# Tuning a minibinder against a RiboL-PSP-HEPN protein

The starting design was a 65-residue helical minibinder, and its target was a RiboL-PSP-HEPN domain-containing protein from Stenotrophomonas. None of these binders was made or tested: structures and binding effects alike are predictions.

Target: MKDIDERLEHADERAREFFARFNQQNEYAIPLLQGHLYAEEQLETIVLSVFDHPDCVIDARLNFWTKTKLAMAVVGGDPQLWKAVEKLNSARNELAHGRDAAHLERKIDSLVAAMPLRRVEQLLNAQTRLDRMKISVALICGSLARMADNCQRA

Starting design: MEKPFKIIFLIAYIAGFQNVNLAKKLYYELSSVVKELRKSPDPVDQEFVKIGEDFLAEIYEKIFG

This is the structural model for those sequences.
Amino acid sequence: MKDIDERLEHADERAREFFARFNQQNEYAIPLLQGHLYAEEQLETIVLSVFDHPDCVIDARLNFWTKTKLAMAVVGGDPQLWKAVEKLNSARNELAHGRDAAHLERKIDSLVAAMPLRRVEQLLNAQTRLDRMKISVALICGSLARMADNCQRA
Amino acid sequence: MEKPFKIIFLIAYIAGFQNVNLAKKLYYELSSVVKELRKSPDPVDQEFVKIGEDFLAEIYEKIFG
């Protein structure tokens, strides 16, 4: 009787553990994932623009990091931008690992600190972490979109 | 994308631009987004408006001077 009750209490505890993680919502998740996806699309456009057979490059299924390095090789430009792109990838990877909030927040703060545009520095100082992250993602994605558009005009 | 962050995206897209004719089109698009956001009562949105207005003023002479 008590042994059965102890097993039922433990199973309930294990279920609560699972559903706490399963139902967890993260305010950073959607903007970070969507920004990362958009950035990767622009990186891919840049990379594909220099190959005669871009379908082969698509089939290679290059990861984000490799696309970043290749895109940097294609267009060059401000190293600070490319560091910010790498920090965006690092923050998205941390989100995917599902570790505690402090690890993700440190990655987001690192992304914000890598920002390549000084005109927004005072704006960033007055914002929440979530809004600072959204500003950072918008800056990166706007810069990459312009580079991708420039590559497609050739 | 929400209007405040669209301002930031467009600034990043335009920044470092050298083609004056294309910059005129993008200037009017950014100006329109800033004008619409100026209607917001949210003081946080007005901080984004200030950034957009400062940028538009900065590039105005480059484009139209």

The binder's first helix laid Phe5, Ile8, Phe9, Ala12 and Tyr13 along a target helix running from Asp131 to Asp149, and the following loop met target Arg146. On the binder's third helix, Phe48, Ile51, Phe55 and Glu58 covered a patch formed by target Arg119, Leu123 and Ile135.

## Step 1: Q18R and R38K

Neither binder Gln18, in the loop, nor binder Arg38, in the second helix, had a steady target contact. The predicted consequence of the two mutations was much stronger binding, and the pair became the running best.

Arg18 only grazed target Asn150, Lys38 made no lasting contact, and binder Ala15 and Phe17 loosened their hold on target Arg146. These contacts do not explain the gain, and neither mutation can be credited alone.

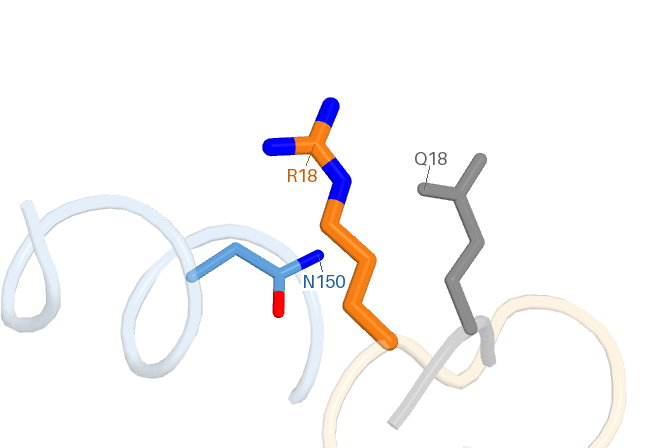
Q18R near target Asn150, with the old binder laid onto the new pose: old side chain gray, new one orange, target blue. These views use one predicted model apiece and draw its polar contacts as dashes; the text goes by what most predictions agree on, which may be fewer bonds.

## Step 2: F17V

Binder Phe17 was now just brushing target Arg146. The F17V variant's affinity was estimated to be higher than that of the running best, so it was carried forward.

Val17 packed against that arginine, binder Tyr13 gained a hydrogen bond to it, and binder Ile51 reached target Arg119. A compact side chain may have let the loop settle closer.

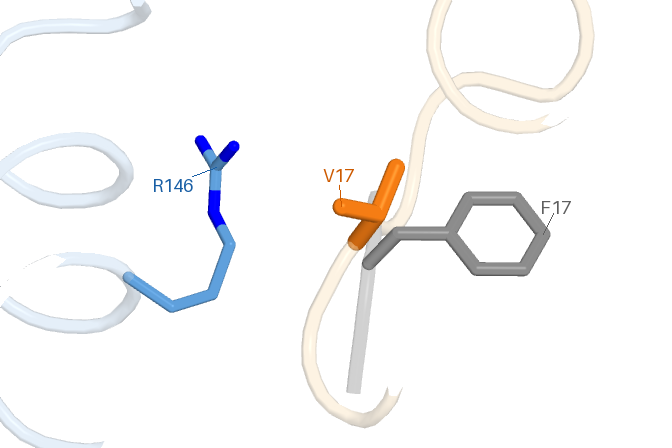
F17V beside target Arg146.

## Step 3: A12I

Binder Ala12 sat against target Leu139 and Gly142. With A12I, predicted affinity worsened sharply, and the mutation was dropped.

Ile12 kept both partners, but binder Tyr13 lost its packing on target Gly142 and Asp149 and its hydrogen bond to Arg146. Glycine lets helices approach closely, so extra bulk probably wedged them apart. A new salt bridge from binder Glu2 to target Lys134 did not compensate.

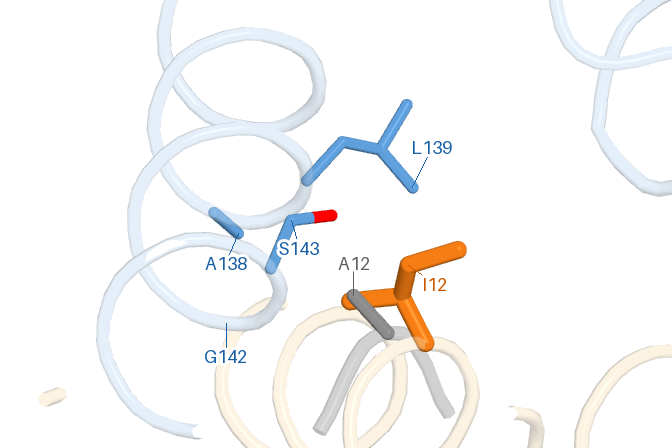
A12I with target Ala138, Leu139, Gly142 and Ser143.

## Step 4: I8L

Binder Ile8 packed against target Ala138 and Leu139. Under I8L, the interaction was predicted to be disfavoured, so isoleucine stayed.

Leu8 kept target Leu139 but traded Ala138 for Ile135. The two side chains are equal in size, which suggests that isoleucine's branch near the backbone fitted this spot better.

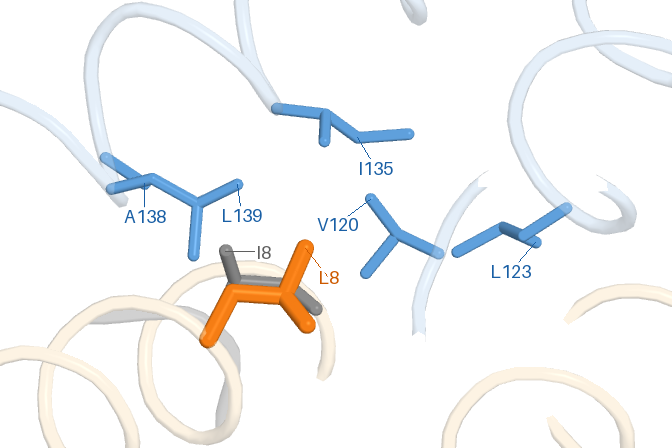
I8L among target Ile135, Ala138 and Leu139.

## Step 5: F5Y and Y13V

Binder Phe5 rested on target Lys134 and Ile135. Binder Tyr13 covered target Gly142, Ala145, Arg146 and Asp149, hydrogen bonding to the last two. The modelled consequence was weaker binding, and neither mutation was kept.

Tyr5 retained its packing and added a hydrogen bond to target Asp131, while Val13 reached only Gly142. Binder Val17 also left target Arg146, though new polar contacts formed elsewhere. The shortened reach at position 13 was a plausible cost, but it was not isolated.

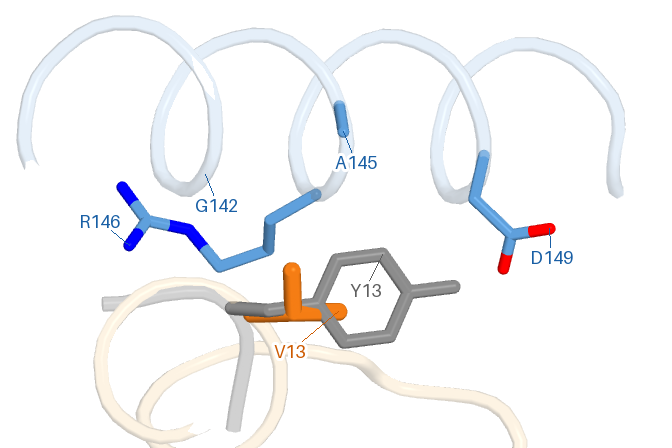
Y13V facing target Gly142, Ala145, Arg146 and Asp149.

## Step 6: F55Y

Binder Phe55 lay against target Arg119. The F55Y variant's estimated affinity was close to that of the running best, which stayed in place.

Tyr55 packed on the same arginine. The ring probably did the work, with the hydroxyl adding little.

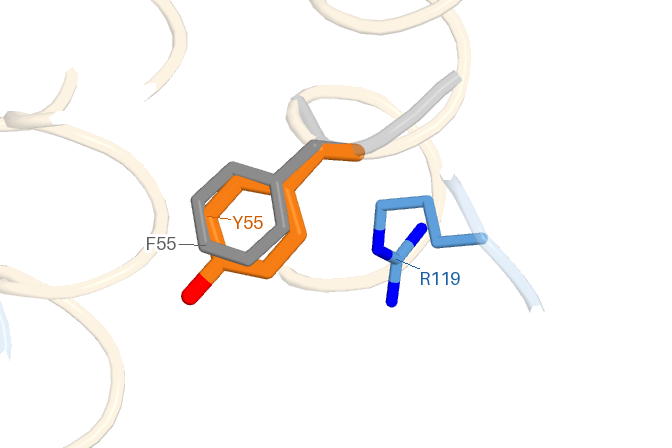
F55Y beside target Arg119.

## Step 7: F5W, F48L and F55M

These binder phenylalanines touched target Lys134 and Ile135 (Phe5), Leu123 and Ile135 (Phe48), and Arg119 (Phe55). With all three replaced, predicted affinity fell steeply, and the set was discarded.

The variant could not be placed reliably on the target. Enlarging one ring while removing the others may have spoiled the hydrophobic fit, but the blame cannot be divided.

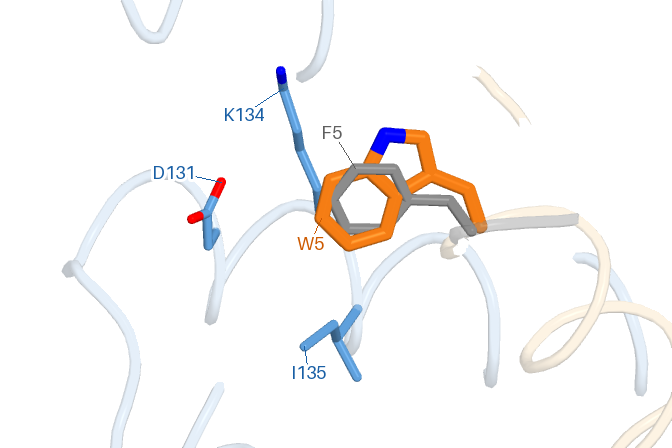
F5W with target Asp131, Lys134 and Ile135.

## Step 8: I51D

Binder Ile51 packed on target Arg119 and Leu123. With aspartate there, the interaction was expected to be less favourable, and the running best held.

Asp51 formed a salt bridge with target Arg119 and a hydrogen bond to Gln122, but it gave up Leu123, and binder Phe55 slipped off Arg119. The polar bonds apparently did not repay the lost hydrophobic cover.

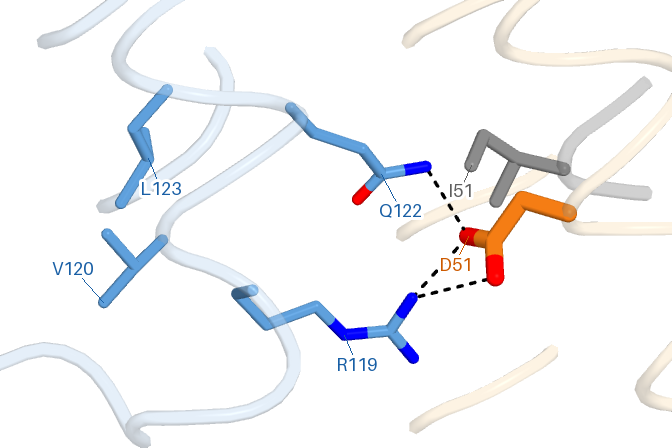
I51D among target Arg119, Val120, Gln122 and Leu123.

## Step 9: I8V and Y13E

Binder Ile8 touched target Ala138 and Leu139, while binder Tyr13 spanned target Gly142 to Asp149. The computed consequence was far weaker binding, so both mutations were dropped.

No dependable pose emerged. Valine may have underfilled its site, and glutamate may have been repelled by target Asp149, but neither was tried alone.

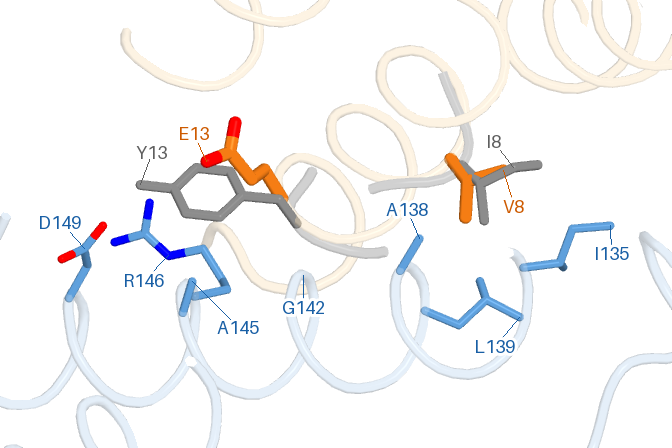
I8V and Y13E laid onto the earlier design's pose, with target Ala138, Leu139, Arg146 and Asp149.

## Step 10: V17A, L22M and E58D

Binder Val17 packed on target Arg146, binder Leu22 skimmed target Arg146 and Ala154, and binder Glu58 formed a salt bridge with target Arg119. This variant's affinity was estimated to be far below that of the running best, and it went no further.

Ala17 and Met22 only grazed target Arg146, while Asp58 kept the salt bridge. Thinner loop packing may have contributed, but such small contact changes hardly explain so large a drop.

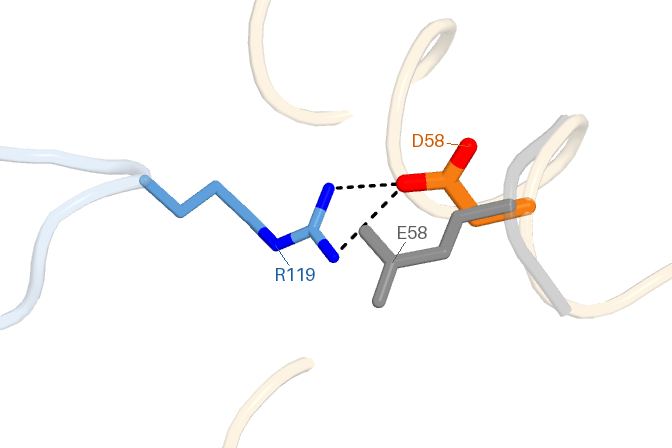
E58D beside target Arg119.

## Step 11: Y13N and I51E

Binder Tyr13 hydrogen bonded to target Arg146 and Asp149, and binder Ile51 covered target Arg119 and Leu123. With both mutated, predicted affinity worsened greatly, and the pair was set aside.

The binding pose was uncertain. A shorter side chain at 13 and a charge near target Leu123 could have undermined both patches at once.

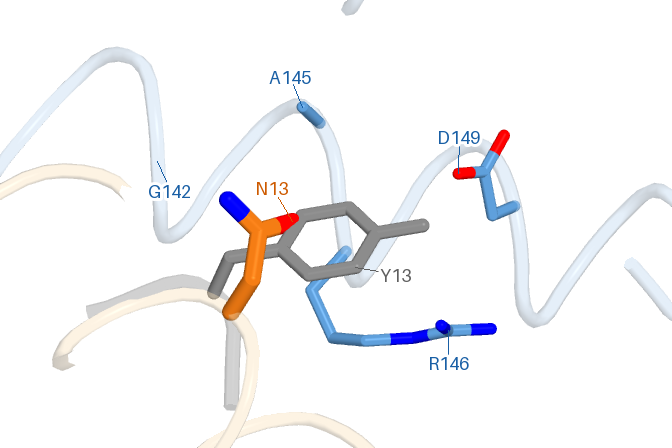
Y13N laid onto the earlier design's pose, facing target Gly142, Ala145, Arg146 and Asp149.

## Step 12: G16N and I51F

Binder Gly16 made a backbone hydrogen bond to target Asn150, and binder Ile51 sat on target Arg119 and Leu123. Under these mutations, the modelled interaction was essentially unaffected, and the running best remained.

Asn16 packed on target Arg146 instead, and Phe51 added Val120 to the isoleucine's partners. Binder Phe48 reached target Gln127, but binder Phe55 left Arg119. Gains and losses may have cancelled.

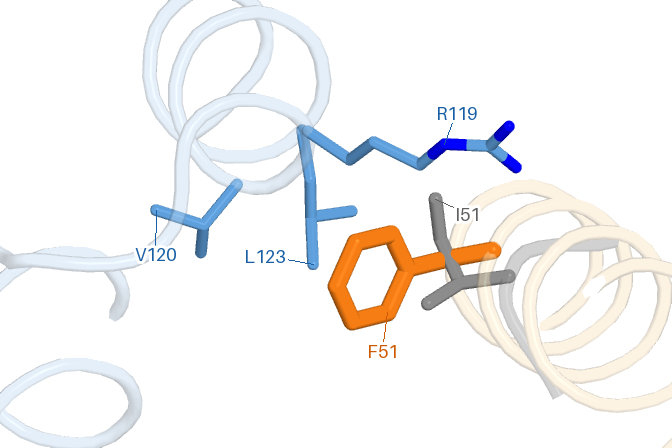
I51F with target Arg119, Val120 and Leu123.

## Step 13: I8L and F48M

Binder Ile8 met target Ala138 and Leu139, and binder Phe48 bridged target Leu123 and Ile135. The predicted consequence was much weaker binding, and neither mutation was retained.

Leu8 shifted as in step 4, while Met48 held only target Ile135. The drop exceeded that for I8L alone, suggesting that losing the bridging ring carried its own cost.

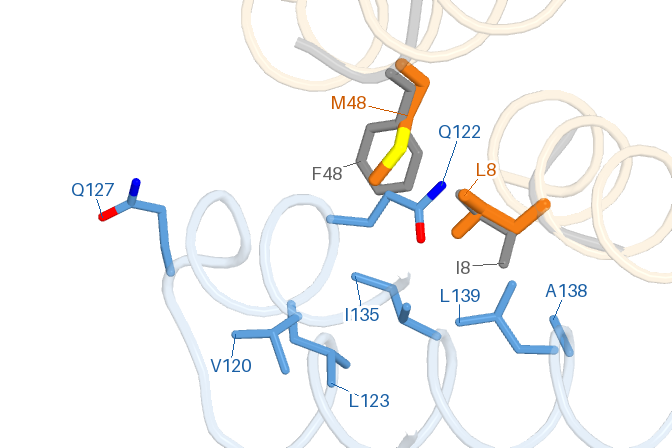
I8L and F48M among target Leu123, Ile135, Ala138 and Leu139.

## Step 14: R18K

In the running best, binder Arg18 packed against target Asn150. The R18K variant's affinity was estimated to be about the same, so arginine stayed.

Lys18 had no persistent target contact, implying that this packing mattered little. Both residues are positively charged, so any role for charge remained open.

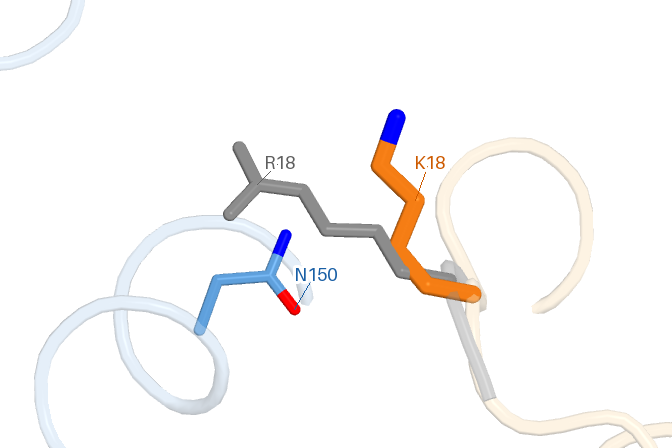
R18K near target Asn150.

## Step 15: L22W and I51E

Binder Leu22 lightly touched target Arg146 and Ala154, while binder Ile51 packed on target Arg119 and Leu123. Computed affinity dropped heavily with this pair, which was not kept.

Trp22 merely brushed target Arg146, and Glu51 kept Leu123 but lost Arg119. An acid at 51 again looked unsuitable, although the tryptophan could also have disturbed the binder's fold.

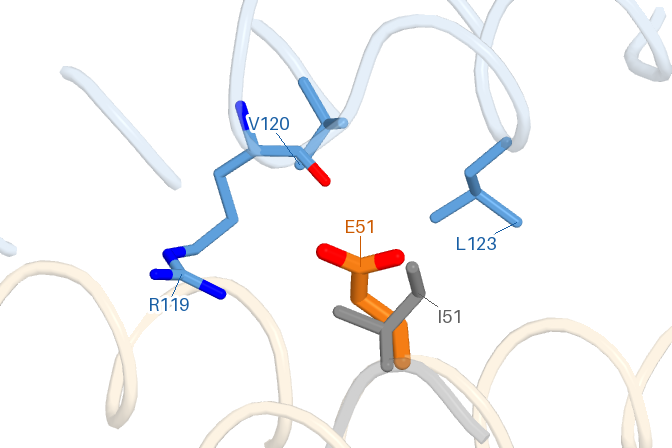
I51E with target Arg119, Val120 and Leu123.

## Step 16: Y13R, V44N and E47M

Binder Tyr13 lay across target Gly142, Ala145, Arg146 and Asp149. Binder Val44 grazed target Gln127, and binder Glu47 grazed target Leu123, Ala126 and Gln127. Under the three mutations, the interaction was predicted to be favoured, and this variant became the running best.

Arg13 kept the packing on target Gly142 and Ala145 and formed a salt bridge with Asp149. Asn44 hydrogen bonded to target Gln127, and Met47 packed on Leu123 and Ala126. Elsewhere, binder Glu2 paired with target Lys134, Phe9 reached target Ala145, and Ala12's backbone bonded to target Arg146, which Val17 left. Each new side chain plausibly suited its partners, but the credit belongs to the set.

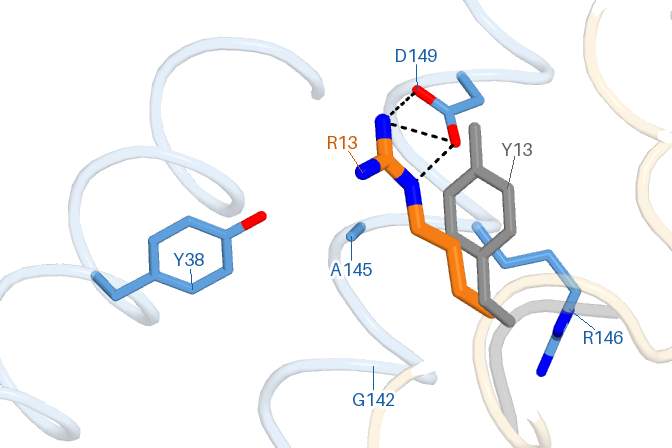
Y13R with target Tyr38, Gly142, Ala145, Arg146 and Asp149.

## The final design

The best design overall came from step 16 and carried Y13R, F17V, Q18R, R38K, V44N and E47M. It had a confidently modelled interface and was predicted to bind far better than the start.

Final design: MEKPFKIIFLIARIAGVRNVNLAKKLYYELSSVVKELKKSPDPNDQMFVKIGEDFLAEIYEKIFG

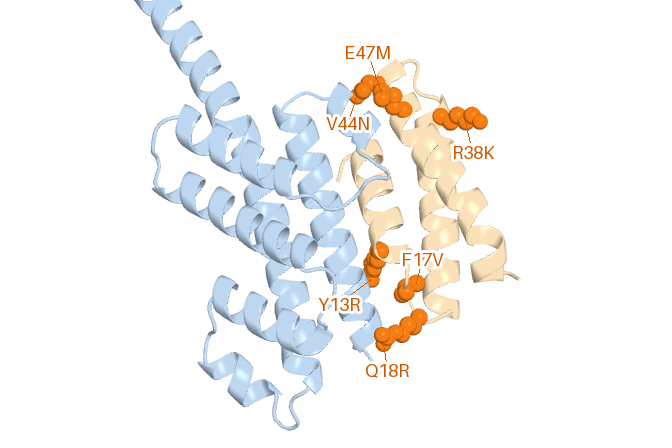
The final complex, with the target pale blue, the binder pale orange and side chains that differ from the start as orange spheres.

## What this target wants

Along the target helix from Asp131 to Asp149, the predictions favoured a close hydrophobic fit: isoleucine at binder position 8 and a small alanine at 12, opposite target Gly142. Binder Phe5 and Phe9 also carried this face, though Phe5 was never varied alone and Phe9 never at all. The better designs had a long side chain at 13, tyrosine or arginine, that could bond to target Asp149. In the loop, valine was preferred to phenylalanine at 17, and either arginine or lysine served at 18.

Around target Arg119 and Leu123, the predictions favoured hydrophobic cover: phenylalanine at binder position 48, isoleucine or perhaps phenylalanine at 51, and phenylalanine or tyrosine at 55. Binder Met47 extended that cover in the best design, with Asn44 and Glu58 making polar contacts at its edges.

The predictions argued against bulk at binder position 12, leucine at 8 and an acid at 51, even one that formed a salt bridge. On evidence from combined mutations only, they also discouraged short or acidic residues at 13 and losing the ring at 48.